A binder for this site on a bacterial HPr domain-containing protein faces a mixed chemical problem. The target's helices expose greasy side chains (Ile47, Met48, Ile51) among hydroxyls (Thr16, Ser46, Thr52) and positive charges (Arg17, Arg40), and covering the former can strip water from the latter.

Target: MIRQQIIIQNKLGLHTRAAAKLVDVAKRYESNIELIYRDRIVNAKSIMGVITLGAQKDSVVDVAIDGSDENVAFEALQKLVNEKFGED

Starting 68-residue minibinder: ARERIEELFREMRREIATGRPSEARSDAIFAEAVRVTLDGGLPEHEVDLDDGEVRRLAFAAQALIAAQ

In silico complex, binder last:
Amino acid sequence: MIRQQIIIQNKLGLHTRAAAKLVDVAKRYESNIELIYRDRIVNAKSIMGVITLGAQKDSVVDVAIDGSDENVAFEALQKLVNEKFGED
Amino acid sequence: ARERIEELFREMRREIATGRPSEARSDAIFAEAVRVTLDGGLPEHEVDLDDGEVRRLAFAAQALIAAQ
Repeated sequence: MIRQQIIIQNKLGLHTRAAAKLVDVAKRYESNIELIYRDRIVNAKSIMGVITLGAQKDSVVDVAIDGSDENVAFEALQKLVNEKFGED
Repeated sequence: ARERIEELFREMRREIATGRPSEARSDAIFAEAVRVTLDGGLPEHEVDLDDGEVRRLAFAAQALIAAQ
């Protein structure tokens, strides 16, 4: 099990388009992936959940990943965040 | 693509109006709306115009689902 933080770096934050990219990446992995922000816990594979987090640029979001592919799943999410979701 | 997104918004409003939205169906509707936005090449400013509506509907659906 992994519990790590990601810091949102794109200008618009986790708005609809960025949220869709996160969900698309998360769905590639078998691990259970949760995002925790402002006392909300959402399934990273649910677009409805991720959209409602409201994370902005510079927001610190906890990521909890548990599964056989948890390490590669986290690396993929971190890479997406580092790429600013292909924005900026 | 805007017409399809508006159709999906109407479908989501109907799901919420039941008072007992299905989590799987609700998520599928939002996923399709987002997919149409990304694949249809809609300008970012047009997507941003709808962002508040998407968020409001998502919150409403989640609140009802959590109450079940």

All structures, and all verdicts on whether binding rises, falls or holds, are computed rather than measured. Each design is made from and compared with the incumbent, the best so far. Residues are the binder's unless assigned to the target.

## Design 1

What follows from methionine in place of Phe30, phenylalanine in place of Arg55, tryptophan in place of Ala58 and asparagine in place of Phe59?

Predicted binding is far weaker. The original residues, on helices 2 and 3, face the target's Met48, Ile51 and Thr52. The variant cannot be placed reliably, and no single replacement can be blamed.

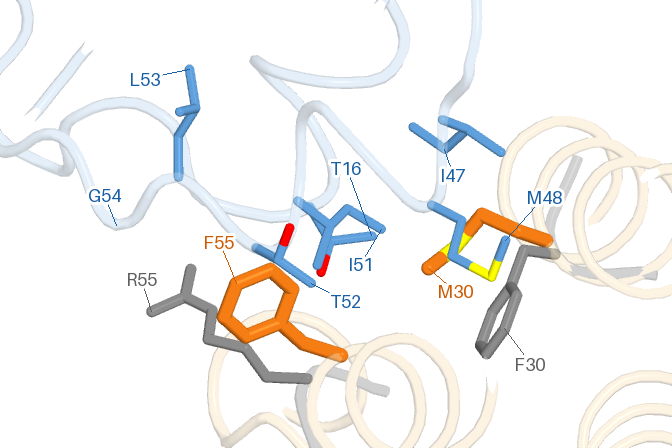
Phenylalanine in place of Arg55 and methionine in place of Phe30, overlaid on the earlier pose near target Met48 and Ile51, with old side chains gray, new ones orange and target residues blue. In every panel, a dashed line is a polar contact in that particular model; the discussion ignores those that don't recur across predictions.

## Design 2

Does tyrosine in place of Leu42 matter?

The prediction is essentially unchanged. This loop leucine has no lasting contact, and tyrosine only grazes the target's Arg17, although Leu49 now meets the target's Thr16.

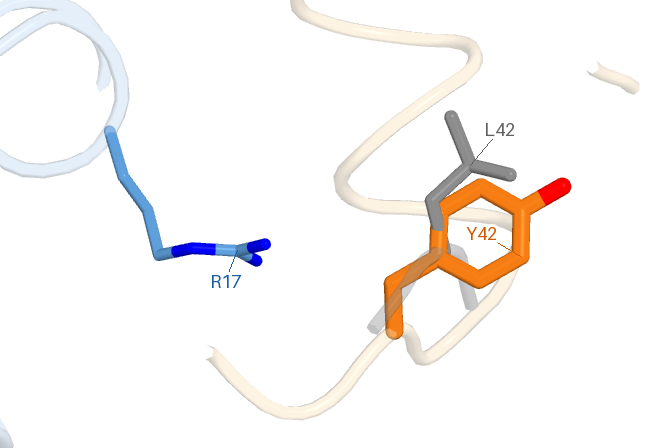
Tyrosine in place of Leu42, with target Arg17.

## Design 3

How does leucine in place of Phe59 fare?

It comes out level in the prediction. Either side chain rests against the target's Thr52, suggesting that this contact needs no aromatic ring.

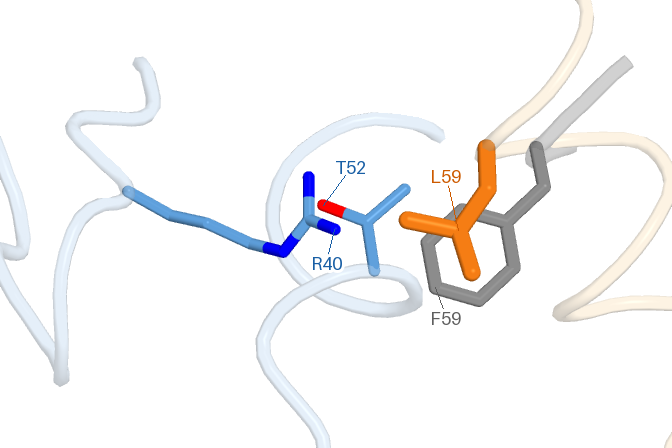
Leucine in place of Phe59, with target Arg40 and Thr52.

## Design 4

What about serine in place of Arg55?

Predicted binding holds steady. Serine gives up arginine's contact with the target's Ile51, and Gln62 loses its hydrogen bonds. New contacts, including a salt bridge from Glu44 to the target's Arg17, may compensate.

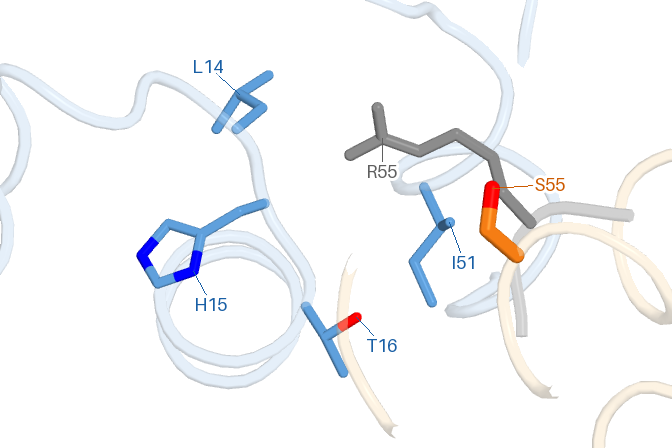
Serine in place of Arg55, with target Thr16 and Ile51.

## Design 5

What does aspartate in place of Ala31 do?

It leaves predicted binding about the same. On helix 2, alanine skims the target's Ile47, whereas aspartate pairs with the target's Lys27. That salt bridge may only repay the cost of shedding water.

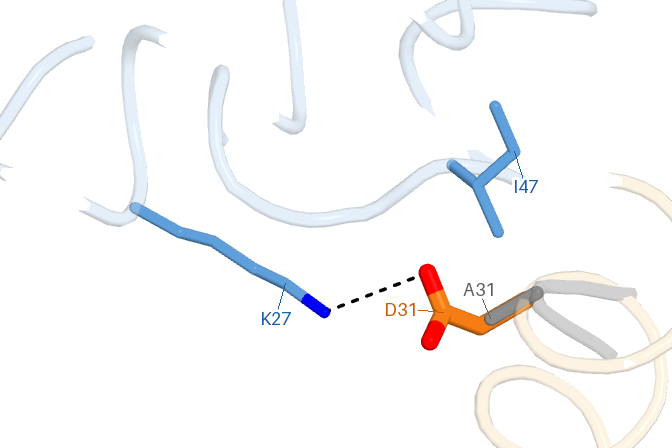
Aspartate in place of Ala31, with target Lys27 and Ile47.

## Design 6

How does methionine in place of Arg55 compare?

The prediction is roughly a tie. Methionine lies against the target's Ile51 as arginine does, so the positive charge seems dispensable.

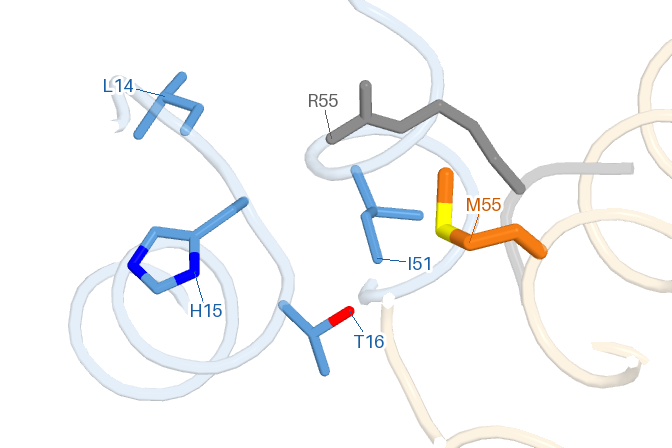
Methionine in place of Arg55, with target Thr16 and Ile51.

## Design 7

What happens with tryptophan in place of Ser26?

It is predicted to diminish binding. Serine, on helix 2, sits against the target's Met48, and the variant has no dependable bound arrangement. The large ring probably lacks room.

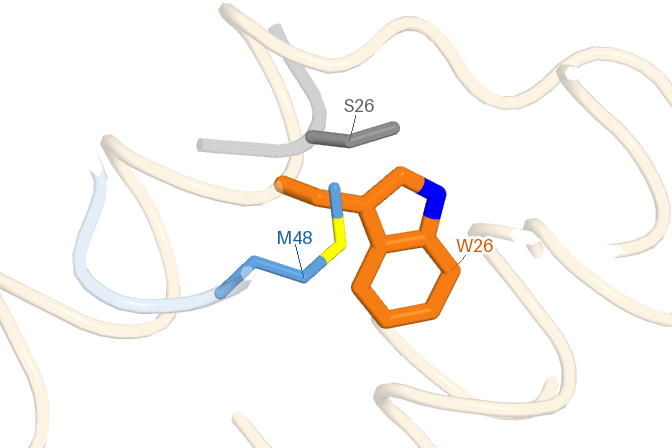
Tryptophan in place of Ser26, with target Met48.

## Design 8

And tyrosine in place of Asp27?

This design comes out far behind in the prediction. From helix 2, aspartate hydrogen-bonds to the target's Ser46 and the backbone of its Ile47 and Met48. With tyrosine, the binder's placement becomes uncertain. A carboxylate suits the exposed backbone NH groups at the start of a helix, a role that a bulky, neutral ring probably cannot fill.

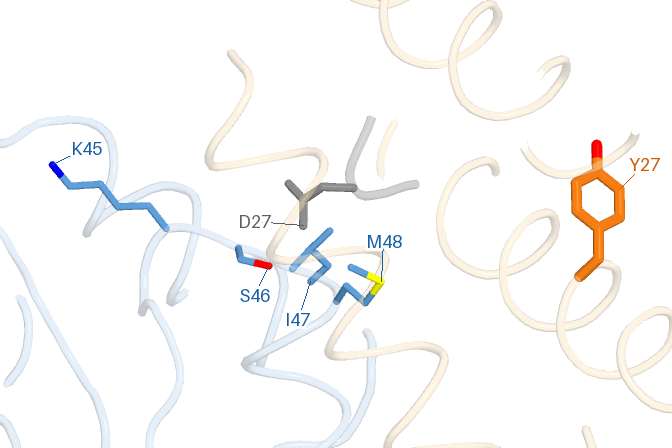
Tyrosine in place of Asp27, overlaid on the earlier pose near target Ser46, Ile47 and Met48.

## Design 9

Does glutamate in place of Leu38 shift the balance?

Predicted binding hardly moves. On helix 2, leucine's packing against the target's Arg17 becomes a salt bridge. Arginine offers both a hydrocarbon stem and a charged tip, so the trade may be even.

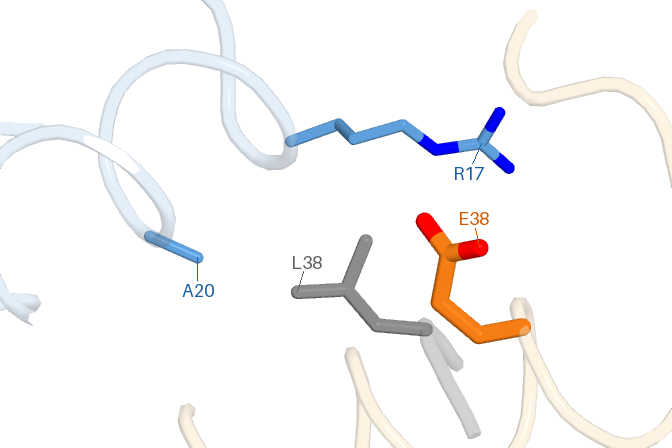
Glutamate in place of Leu38, with target Arg17 and Ala20.

## Design 10

What comes of phenylalanine in place of Ala58?

Predicted binding is weaker. Alanine lightly touches the target's Met48, Ile51 and Thr52, while phenylalanine yields no trustworthy complex. The gap is probably too shallow for a ring.

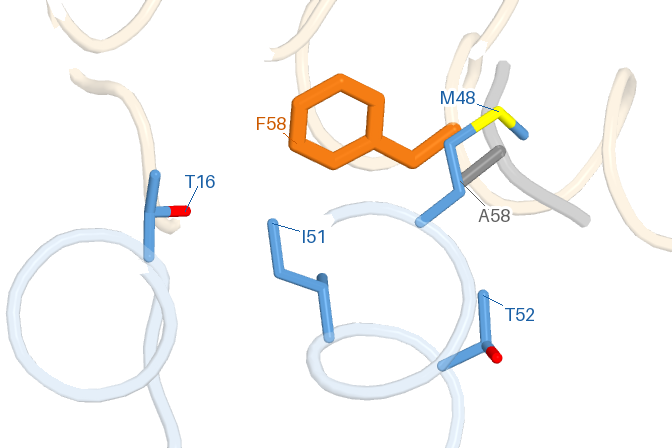
Phenylalanine in place of Ala58, with target Met48, Ile51 and Thr52.

## Design 11

Where does glycine in place of Gln62 land?

It comes out behind in the prediction. Glutamine, on helix 3, hydrogen-bonds to the target's Arg40 and Thr52 and leans on its Met48 and Thr52. Glycine leaves the binding geometry unresolved, perhaps because it removes the side chain and loosens the helix.

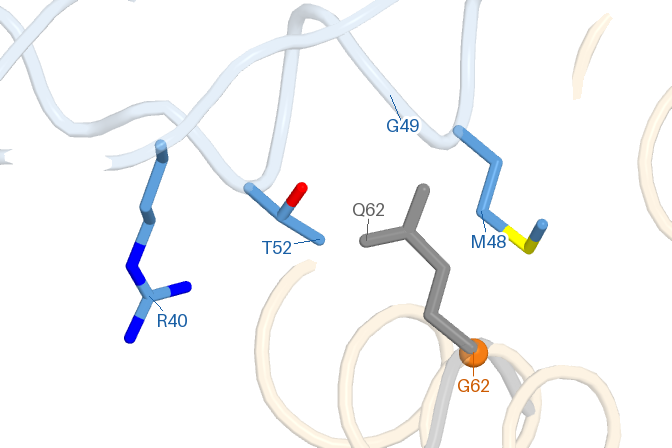
Glycine in place of Gln62, with target Arg40, Met48 and Thr52.

## Design 12

What results from serine in place of Asp27, valine in place of Ala31, isoleucine in place of Arg55 and tyrosine in place of Phe59?

Together they are predicted to diminish binding greatly, and no reliable complex emerges. Losing the carboxylate beside the target's Ser46 is a plausible cause, given design 8, but its effect is not isolated here.

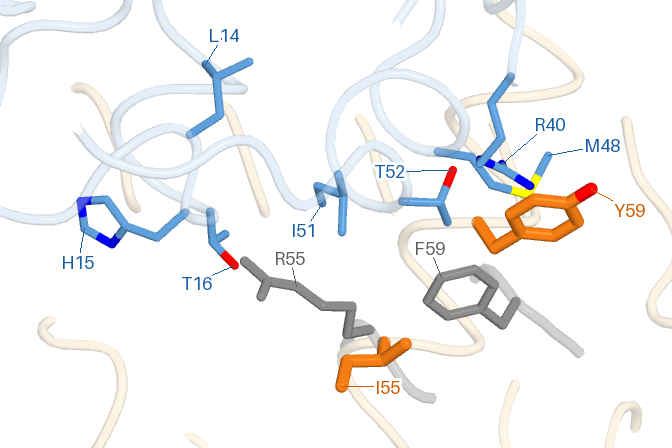
Isoleucine in place of Arg55 and tyrosine in place of Phe59, overlaid on the earlier pose near target Ile51 and Thr52.

## Design 13

How about valine in place of Gln62?

Predicted binding is comparable. Valine forfeits glutamine's hydrogen bonds but still meets the target's Met48, while Glu44 gains a salt bridge to the target's Arg17. Set beside glycine, this suggests that packing matters more here than hydrogen bonding.

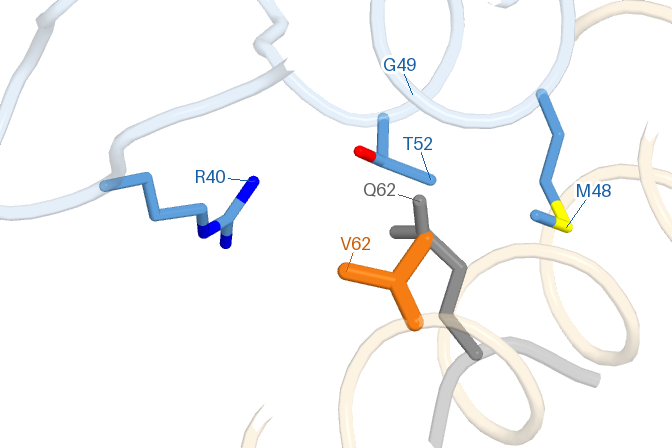
Valine in place of Gln62, with target Arg40, Met48 and Thr52.

## Design 14

What follows from glutamate in place of Asp27, leucine in place of Phe30, glutamine in place of Arg55 and isoleucine in place of Phe59?

The set is predicted to boost binding, and all four pass into a new incumbent. Glu27 preserves aspartate's hydrogen bonds, Leu30 still meets the target's Met48, and Gln55 the target's Ile51. Ile59 only brushes the target's Thr52. Ile65 takes over Gln62's contact with the target's Met48, and Gln62 loses its hydrogen bonds. No replacement can be credited alone.

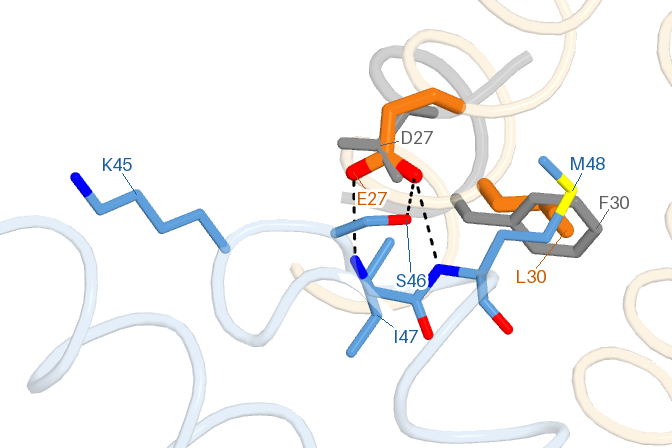
Glutamate in place of Asp27 and leucine in place of Phe30, with target Ser46, Ile47 and Met48.

## Design 15

What does leucine in place of Asp51 do?

Predicted binding is far stronger, making this the incumbent. On helix 3, aspartate touches and hydrogen-bonds to the target's Thr16. Leucine bonds to that threonine through its own backbone and nestles against the target's Thr16 and Arg17. Glu44 and Asp48 gain salt bridges to that arginine and Gln55 a hydrogen bond to that threonine, while Val34 and Leu38 lose packing. A nonpolar side chain is cheaper to bury, which may let helix 3 settle more favorably.

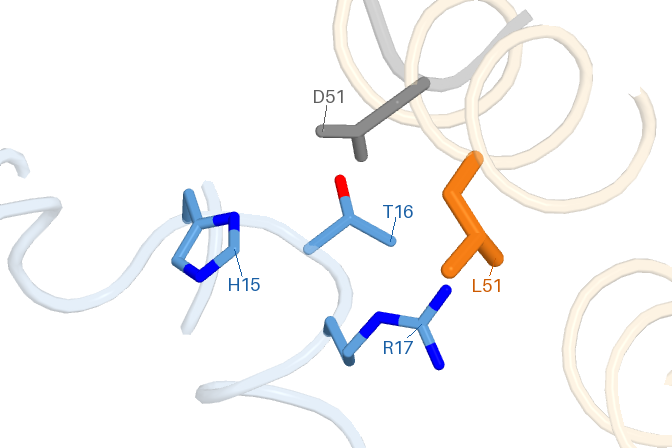
Leucine in place of Asp51, with target His15, Thr16 and Arg17.

## Design 16

How does tyrosine in place of Leu38 fare?

It falls far behind in the prediction. Leucine now only grazes the target's Arg17 and Ala20, whereas tyrosine hydrogen-bonds to that arginine's backbone and presses on the alanine. Ile65, however, leaves the target's Met48. The ring may tilt the binder, but the contacts do not explain so large a loss.

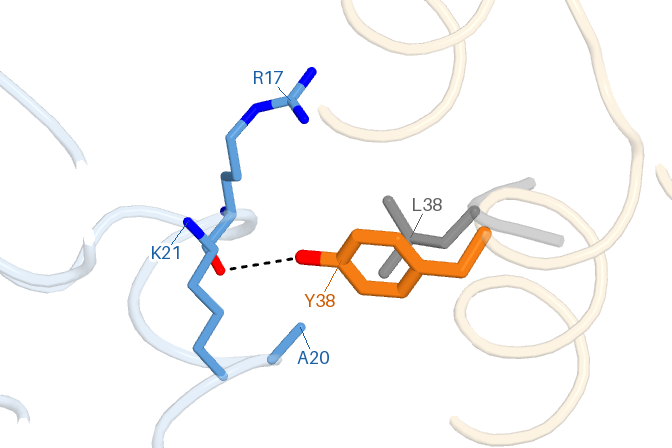
Tyrosine in place of Leu38, with target Arg17, Ala20 and Lys21.

## Design 17

What about glutamate in place of Ala28, methionine in place of Leu38, glutamate in place of Asp48 and glutamine in place of Ala60?

Predicted binding stays about level, and the incumbent stands. Positions 28 and 60 make no stable contact before or after. Met38 skims the target's Arg17, and Glu48 drops aspartate's salt bridge to it, so that bridge may be expendable.

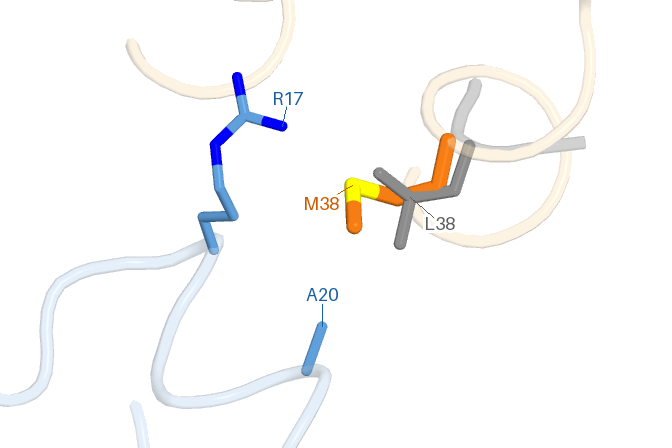
Methionine in place of Leu38, with target Arg17 and Ala20.

## Design 18

Does glutamate in place of Val34 matter?

It is predicted to diminish binding sharply. Valine, on helix 2, lies loosely against the target's Thr16, Ala20 and Ile47, and the variant finds no convincing fit. A longer, charged side chain probably suits this largely nonpolar spot poorly.

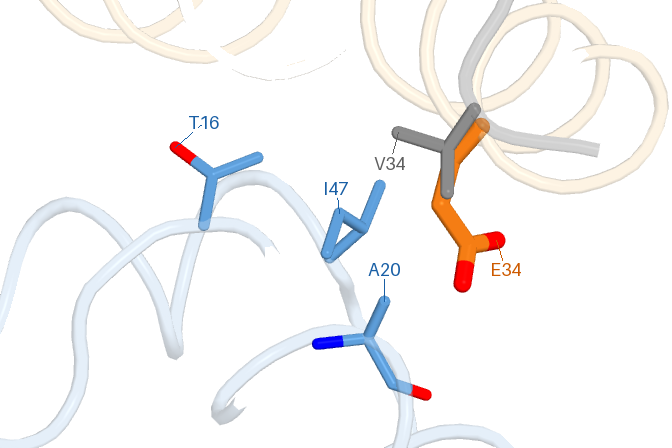
Glutamate in place of Val34, with target Thr16, Ala20 and Ile47.

## Design 19

What happens with phenylalanine in place of Ile59?

It comes out ahead in the prediction and is kept. Where isoleucine scarcely reaches the target's Thr52, the restored ring covers the target's Ile51 and Thr52, probably burying more nonpolar surface.

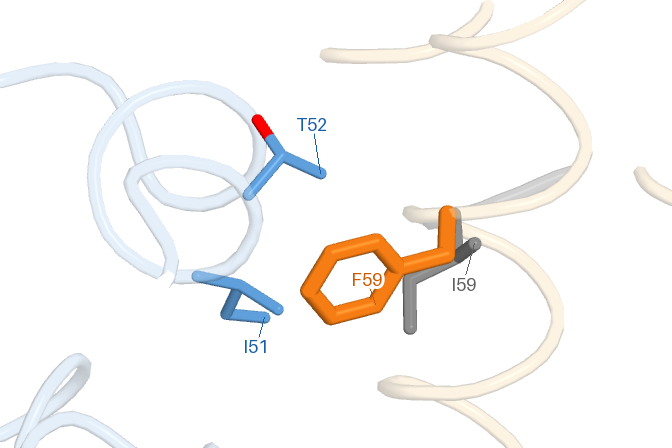
Phenylalanine in place of Ile59, with target Ile51 and Thr52.

## What the target wants

Design 19 is the best overall, with far stronger predicted binding than the start and a confidently modelled interface. It carries Glu27, Leu30, Leu51 and Gln55, with the original Phe59 restored.

Final sequence: ARERIEELFREMRREIATGRPSEARSEAILAEAVRVTLDGGLPEHEVDLDLGEVQRLAFAAQALIAAQ

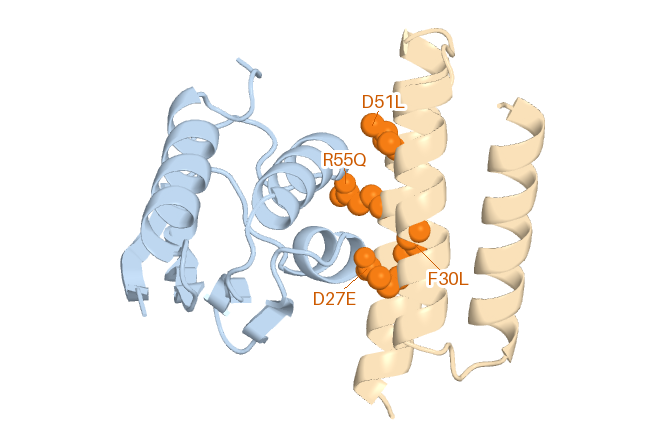
The final complex, with the target pale blue, the binder pale orange and side chains that differ from the start as orange spheres.

The predictions favor a carboxylate at position 27, facing the target's Ser46 and adjoining backbone, and leucine at 51, against the target's Thr16 and Arg17, with acidic residues nearby for that arginine. They also favor nonpolar cover for the target's Met48 from positions 30 and 65, and phenylalanine over isoleucine at 59 for the target's Ile51 and Thr52. Position 55 tolerates varied side chains, while 62 appears to need one that can pack.

They disfavor large rings at 26, 27, 38 and 58, glutamate at 34 and glycine at 62. An added salt bridge at 31 or 38 brings no clear predicted gain.